User: A phenylalanine in a loop is the only aromatic residue at this site on the U-box domain of Pongo abelii ubiquitin conjugation factor E4 A. What suits an antibody Fv here?

Target: DACDEFLDPIMSTLMCDPVVLPSSRVTVDRSTIARHLLSDQTDPFNRSPLTMDQIRPNTELKEKIQRWLAERKQQ

Starting Fv: VH: QVQLQESGPGLVKPSQTLSLTCSFSGFSLSSALMGVGWIRQPSGKGLEWLAHIVSNVIKAYNPSLKSRLTISKDTSKNQVSLKITSVTAADTAVYFCARVNIEEQALDSWGQGTLVTVSS VL: DIQMTQSTSSLSASVGDRVTITCRASQSISKRLNWYQQKPGKAVKLLIYWASKLASGVPSRFSGSGSGTDYTLTISSLQQEDFATYFCQQYDVNGSTFGQGTKLEIK

Co-folded model of the target and the binder:
Amino acid sequence: DACDEFLDPIMSTLMCDPVVLPSSRVTVDRSTIARHLLSDQTDPFNRSPLTMDQIRPNTELKEKIQRWLAERKQQ
Amino acid sequence: QVQLQESGPGLVKPSQTLSLTCSFSGFSLSSALMGVGWIRQPSGKGLEWLAHIVSNVIKAYNPSLKSRLTISKDTSKNQVSLKITSVTAADTAVYFCARVNIEEQALDSWGQGTLVTVSS
Amino acid sequence: DIQMTQSTSSLSASVGDRVTITCRASQSISKRLNWYQQKPGKAVKLLIYWASKLASGVPSRFSGSGSGTDYTLTISSLQQEDFATYFCQQYDVNGSTFGQGTKLEIK
Repeated sequence: DACDEFLDPIMSTLMCDPVVLPSSRVTVDRSTIARHLLSDQTDPFNRSPLTMDQIRPNTELKEKIQRWLAERKQQ
Repeated sequence: QVQLQESGPGLVKPSQTLSLTCSFSGFSLSSALMGVGWIRQPSGKGLEWLAHIVSNVIKAYNPSLKSRLTISKDTSKNQVSLKITSVTAADTAVYFCARVNIEEQALDSWGQGTLVTVSS
Repeated sequence: DIQMTQSTSSLSASVGDRVTITCRASQSISKRLNWYQQKPGKAVKLLIYWASKLASGVPSRFSGSGSGTDYTLTISSLQQEDFATYFCQQYDVNGSTFGQGTKLEIK
């Protein structure tokens, strides 16, 4: 029932800590990209070099997900 | 075996909205690294990339056409649709859908295409 | 927006020839470059991805090379079935651009 934009595009799970990959501009969950970078230091969506220190929070999306979760609790 | 097939109206009048559907089999949009893209080719001209949807959620559009394009999915029917608003004769083309393989960053299986003519 | 240029629109060659088709990007694309073959009445076919990787089922006489802005497709010994139009494409998750195409014709 979650909006597709709230789902991690690799794991298809609700994101807890959405982060932006700078080269592809794709948002994924932090745990997903952290795991990927252990084996391959690239952006999985365009193969550009990528390290964890380049990852930035997607605070707007995190707030949207948190609002959506809060609305479900009141139901 | 991967297969894709385009369907569309054949003929559309200027100013109307063109709706196209890609029906596919042999893969799923719920796969994180697959998608569907749309490409067109006017008669005697080259290929023009229009849009794609990948990983079920990531959409991108040709920036010169973005205001007129909408890509959408129906995962339960294995279909992806493209709408183009306010069509003109310049939108007359053969329209293709193709599977996007993110690991290859390529369109690795194509439909045969469907002709759409914009004419009064 | 990245533009892809195939400066040769048509090329004549004979069976057995070595043929090279070129493609130039308006900026470096870091090998995010594909080659496609189009024949009338047939589905478009992926030949080469990631500049030099041969797609499944594509004969080994096809090869790709290049880096930065300059890329080539080579057919080492042209066969009858290779007369077609060839397109290069830059692709990533945020968008794509095709070259104009190069038609390979019988000399």

Expert: Every structure and binding outcome here is computed, with nothing measured. Numbering runs sequentially along each chain; binder residues carry VH or VL, and unprefixed residues are the target's.

User: What do VH A32P and VH E104D do?

Expert: The starting Fv has no reliable pose, so the old contacts are unknown. Computed binding goes up, making this mutant the incumbent, the base for further mutations. VH P32 rests on I10, and VH D104 grazes R47. Proline may stiffen its loop, but neither mutation is tested alone.

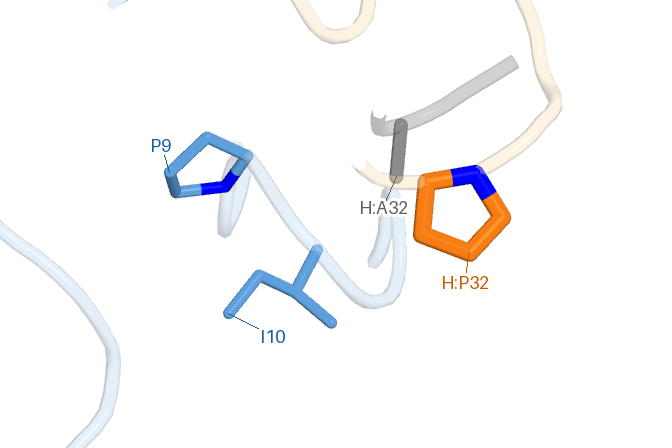
VH A32P near P9 and I10, with the old side chain gray, the new one orange and target residues blue. These views use one predicted model apiece and draw its polar contacts as dashes; the text follows the consensus of the predictions, so the two can differ.

User: And VH S30T?

Expert: VH S30, in CDR-H1, has no lasting target contact. Computed binding holds level, and the incumbent stays. Threonine finds no partner either.

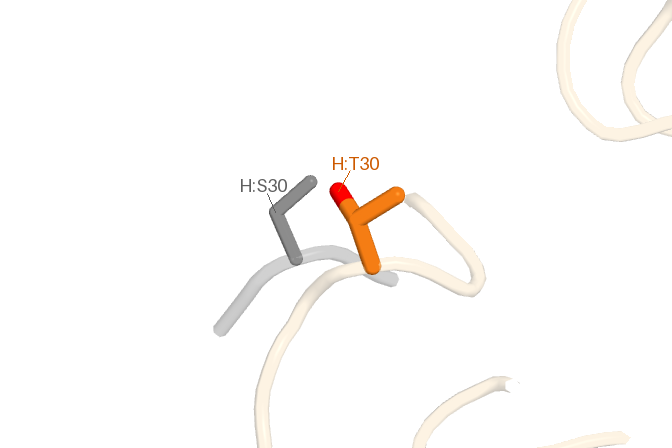
VH S30T, with no target residue close enough to draw.

User: How about VL V93M?

Expert: VL V93, in CDR-L3, sits against V26 and F45. Computed binding goes down, so valine stays. The mutant has no dependable pose; methionine may be too long for this hydrophobic spot.

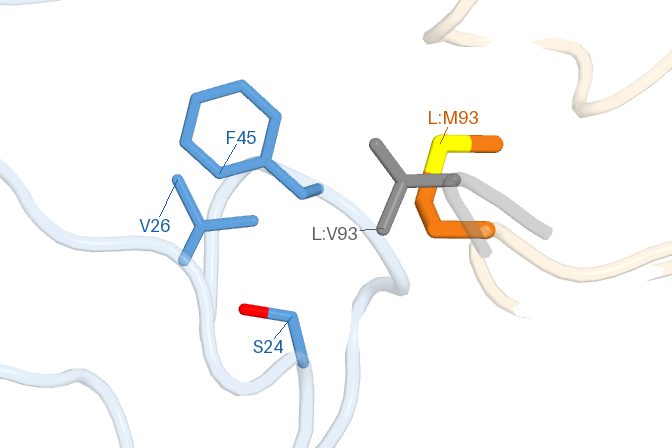
VL V93M near S24, V26 and F45.

User: What about VH S30R?

Expert: The serine again has no contact to lose. Computed binding is essentially unchanged, and the mutation is dropped. Even arginine's long side chain does not engage the target.

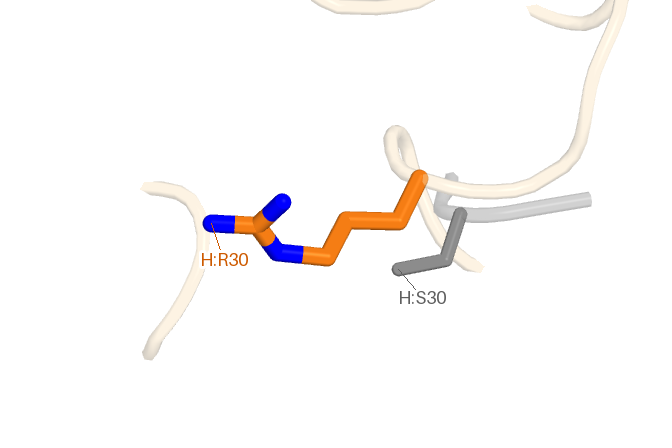
VH S30R, with no target residue nearby.

User: What comes of VH V57I?

Expert: VH V57, in CDR-H2, touches D4 and P9. With isoleucine, computed binding goes up, and the mutation is kept. It retains those contacts and reaches L7, probably burying more hydrophobic surface with its extra carbon.

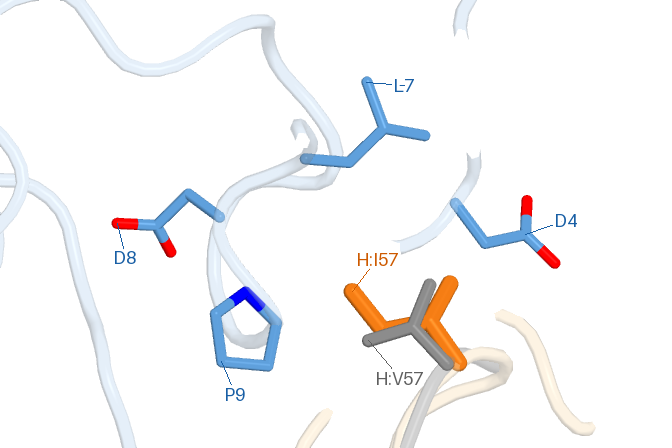
VH V57I near D4, L7, D8 and P9.

User: And VH N56G with VH I58L?

Expert: VH N56 has no regular partner, while VH I58 lies against P9, V26 and F45. The pair sends computed binding up and joins the incumbent. VH L58 keeps those partners, VH G56 brushes D4, and VH S55 gains a hydrogen bond to the P9 backbone. However, VH I57 leaves D4, and VL K53 nears the likewise positive R47. CDR-H2 may settle better, through either mutation or both.

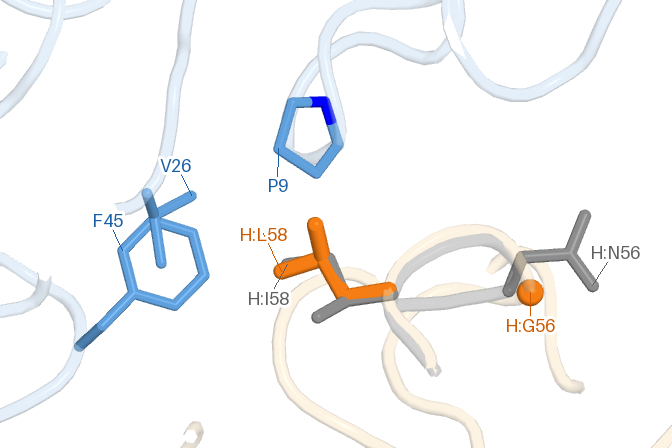
VH I58L and VH N56G with P9, V26 and F45.

User: How do VH S55F and VL N94E fare?

Expert: VH S55 touches P9 and hydrogen-bonds to its backbone; VL N94 bonds to the S24 backbone. Computed binding goes down sharply, and both are discarded. No clear pose emerges. Phenylalanine's bulk or the loss of either hydrogen-bond donor could be responsible.

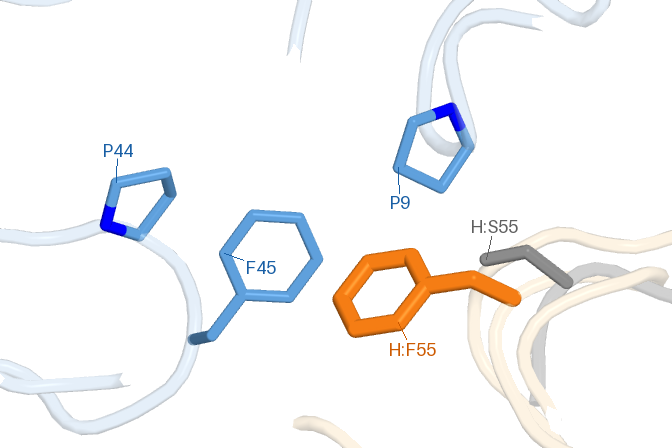
VH S55F near P9, P44 and F45.

User: What does VH D104L do?

Expert: VH D104, in CDR-H3, only skims R47. Computed binding hardly moves, so aspartate remains. Leucine makes no lasting contact, and VL K53 is no longer near R47. The position seems peripheral.

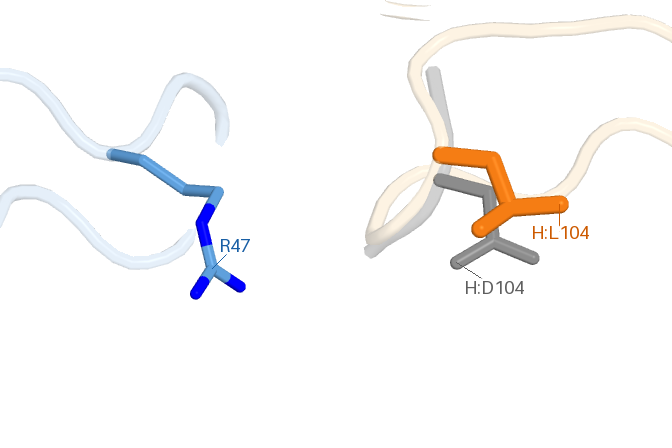
VH D104L near R47.

User: And VH S55M with VL R32H?

Expert: VH S55 bonds to the P9 backbone. VL R32, in CDR-L1, lies on N46 and hydrogen-bonds to its backbone and to S48. Computed binding goes far down, leaving the incumbent in place. No trustworthy pose remains. Crowding at VH 55 would fit both bulky replacements, though neither is isolated.

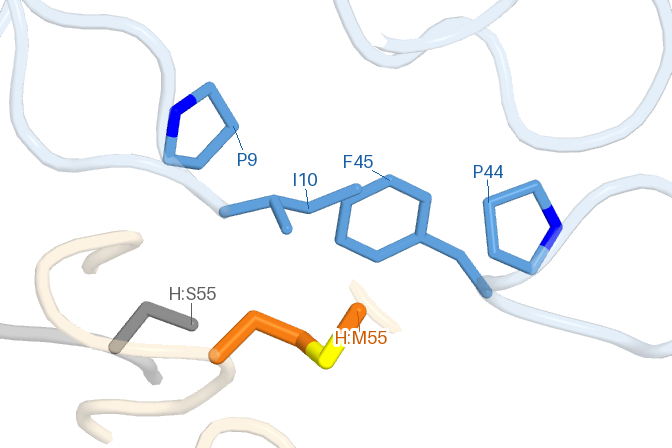
VH S55M near P9, I10, P44 and F45.

User: What about VH L58P with VL V93I?

Expert: Both old residues touch V26 and F45, and VH L58 also meets P9. Computed binding goes down steeply; neither is kept. The pose becomes uncertain. Proline may distort CDR-H2, isoleucine may crowd the shared patch, or both.

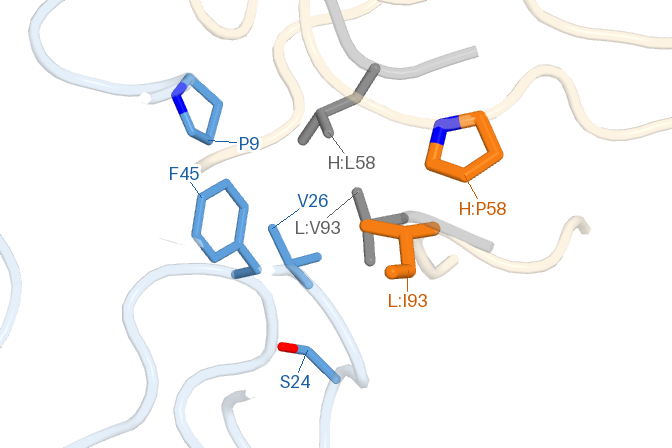
VL V93I and VH L58P with P9, S24, V26 and F45.

User: And VH D104E with VL R32S?

Expert: VH D104 grazes R47, and VL R32 engages N46 and S48. Computed binding stays about even, so the incumbent stands. Neither new residue holds a contact, while VH Q105 trades its hydrogen bond to the F45 backbone for contact with N46. The VL arginine's bonds appear dispensable.

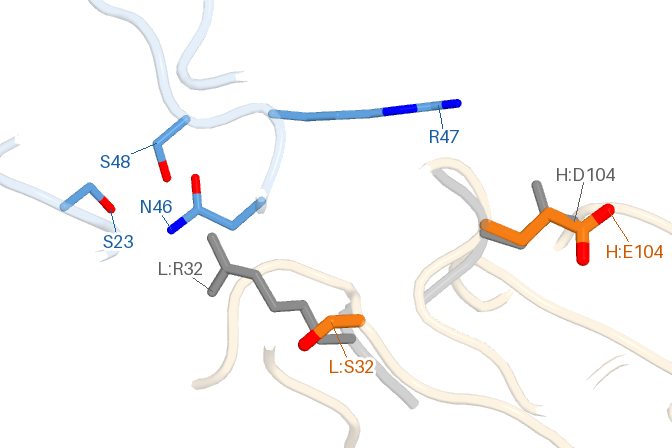
VL R32S and VH D104E with S23, N46, R47 and S48.

User: What happens with VH I57E?

Expert: VH I57 rests on L7 and P9. Glutamate drives computed binding far down and is rejected. There is no reliable pose, plausibly because burying a charge against these nonpolar side chains is costly.

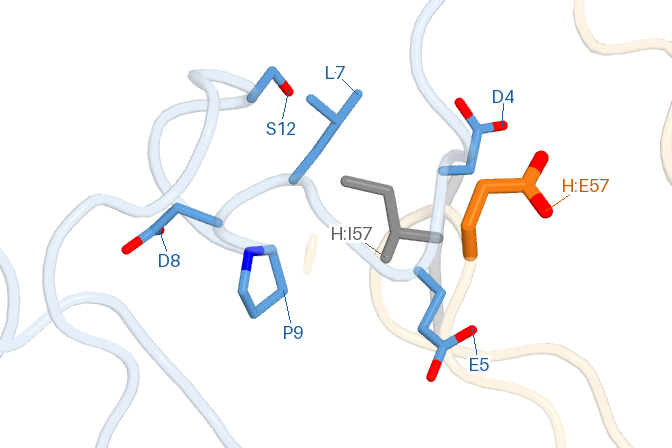
VH I57E near D4, L7, D8 and P9.

User: And VH I57T?

Expert: The same L7 and P9 contacts are involved. Computed binding goes down, so isoleucine stays. Threonine touches only D4. Also lost are the VH L33 contact with F45, the VH S55 bond to P9 and the VH K73 salt bridge to D4. A larger nonpolar side chain seems to seat this region better.

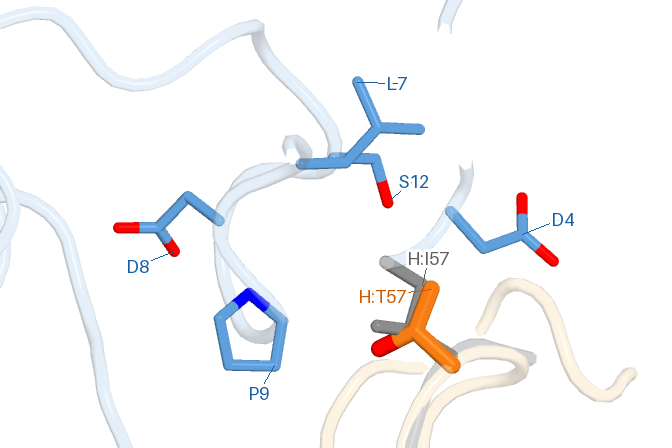
VH I57T near D4, L7, D8 and P9.

User: How does VL Y91F fare?

Expert: VL Y91, in CDR-L3, has no persistent target contact. Removing its hydroxyl takes computed binding up, giving a new incumbent. Phenylalanine has no partner either, and VL R32 loses its hydrogen bonds to N46 and S48. The contacts do not explain the gain.

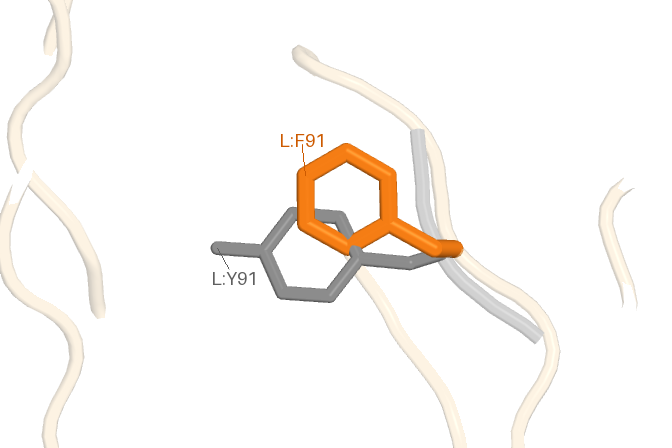
VL Y91F, with no target residue nearby.

User: What about VH G56W?

Expert: VH G56 just brushes D4. Computed binding goes down, and glycine is retained. Tryptophan touches L7 and S12, hydrogen-bonding to the latter, and VH I57 regains D4, but VH S55 loses its bond to P9. The bulk may shift the loop at a cost the new contacts cannot repay.

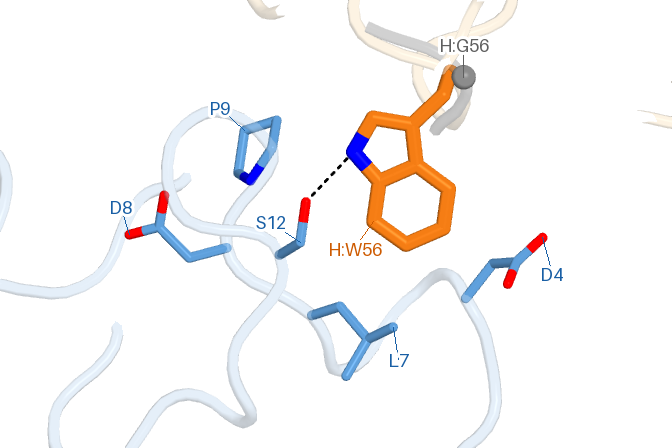
VH G56W near D4, L7, P9 and S12.

User: And VH S31T with VH M34I?

Expert: Neither CDR-H1 residue steadily touches the target. For this mutant computed binding goes up, and both mutations carry forward. The replacements make no contact either, so any explanation, such as a steadier loop, is a guess.

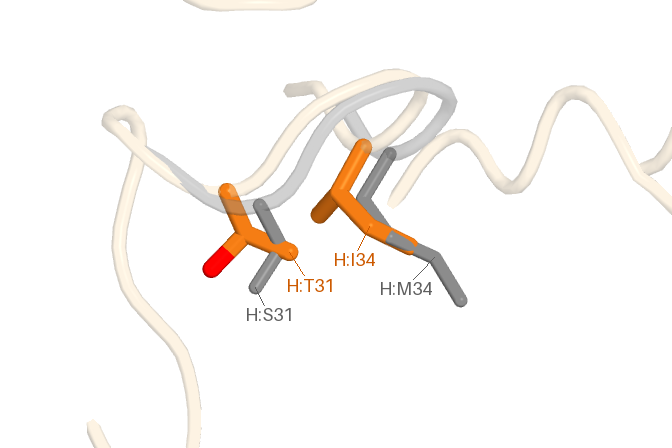
VH S31T and VH M34I, with no target residue nearby.

User: What do VH P32N and VL V93K do?

Expert: VH P32 leans on I10, and VL V93 on V26 and F45. Together the mutations pull computed binding down heavily, and the incumbent holds. No convincing pose is found. Both put polar groups at hydrophobic contacts, so either could be to blame.

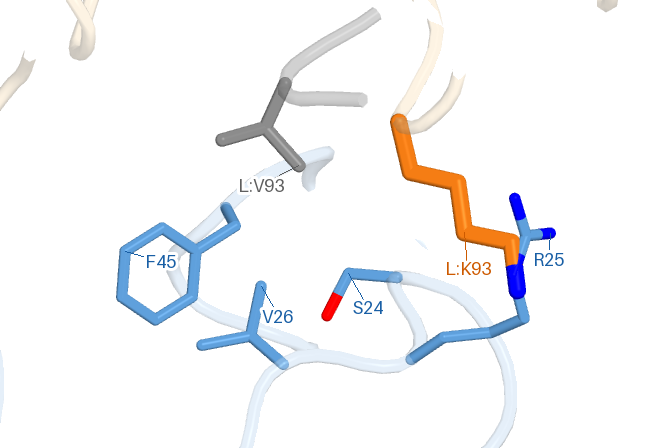
VL V93K laid onto the incumbent's pose, near S24, R25, V26 and F45.

User: And VH E103K with VL R32S?

Expert: VH E103 hydrogen-bonds through its backbone to R47, and VL R32 touches N46. Computed binding is much the same, so neither is adopted. VH K103 keeps the bond, which probably explains why the charge reversal is tolerated. VL S32 makes no contact, and VL K53 is no longer beside R47.

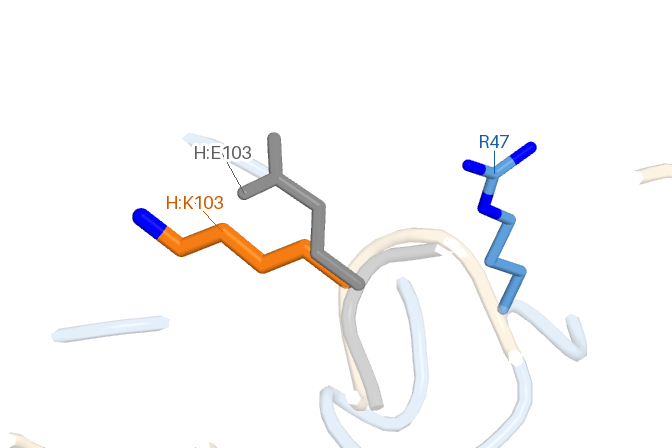
VH E103K near R47.

User: Which design is best overall?

Expert: The incumbent, with VH S31T, A32P, M34I, N56G, V57I, I58L and E104D, plus VL Y91F. Its computed binding is far above the start's, and its interface is confidently predicted.

Final Fv: VH: QVQLQESGPGLVKPSQTLSLTCSFSGFSLSTPLIGVGWIRQPSGKGLEWLAHIVSGILKAYNPSLKSRLTISKDTSKNQVSLKITSVTAADTAVYFCARVNIEDQALDSWGQGTLVTVSS VL: DIQMTQSTSSLSASVGDRVTITCRASQSISKRLNWYQQKPGKAVKLLIYWASKLASGVPSRFSGSGSGTDYTLTISSLQQEDFATYFCQQFDVNGSTFGQGTKLEIK

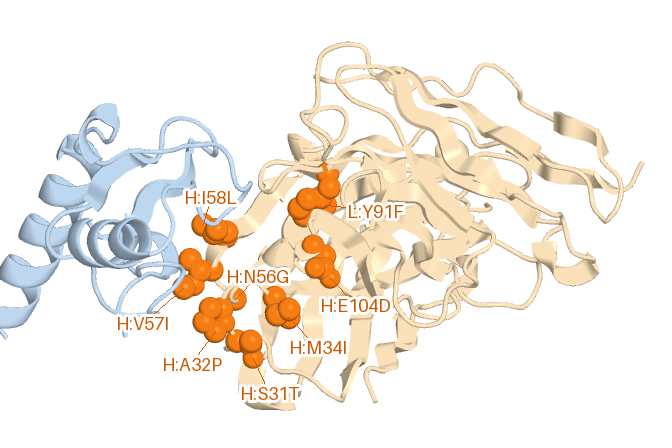
The final complex, target pale blue and binder pale orange, with side chains that differ from the start as orange spheres.

User: So what does this target want?

Expert: The predictions favor closely fitted nonpolar side chains around F45 and P9. VH L58 and VL V93 cover V26 and F45, joined on F45 by VH L33 and VH I102. VH I57 spans L7 and P9, where it outdoes valine, threonine and glutamate, and VH P32 meets I10.

They also favor small residues at VH 55 and 56, preserving the serine's hydrogen bond to the P9 backbone. VL N94 and VH Q105 bond to the backbones of S24 and F45, framework VH K73 pairs with D4, and VL W50 lies on R47. VH 30, 103 and 104 and VL 32 tolerate some variety, while positions without contacts, such as VL 91, can still matter.

For predicted binding, avoid polar or charged residues on the hydrophobic patch, extra length at VL 93 and bulk at VH 56. Bulk at VH 55 and proline at VH 58 also look risky, though that evidence comes only from paired mutations.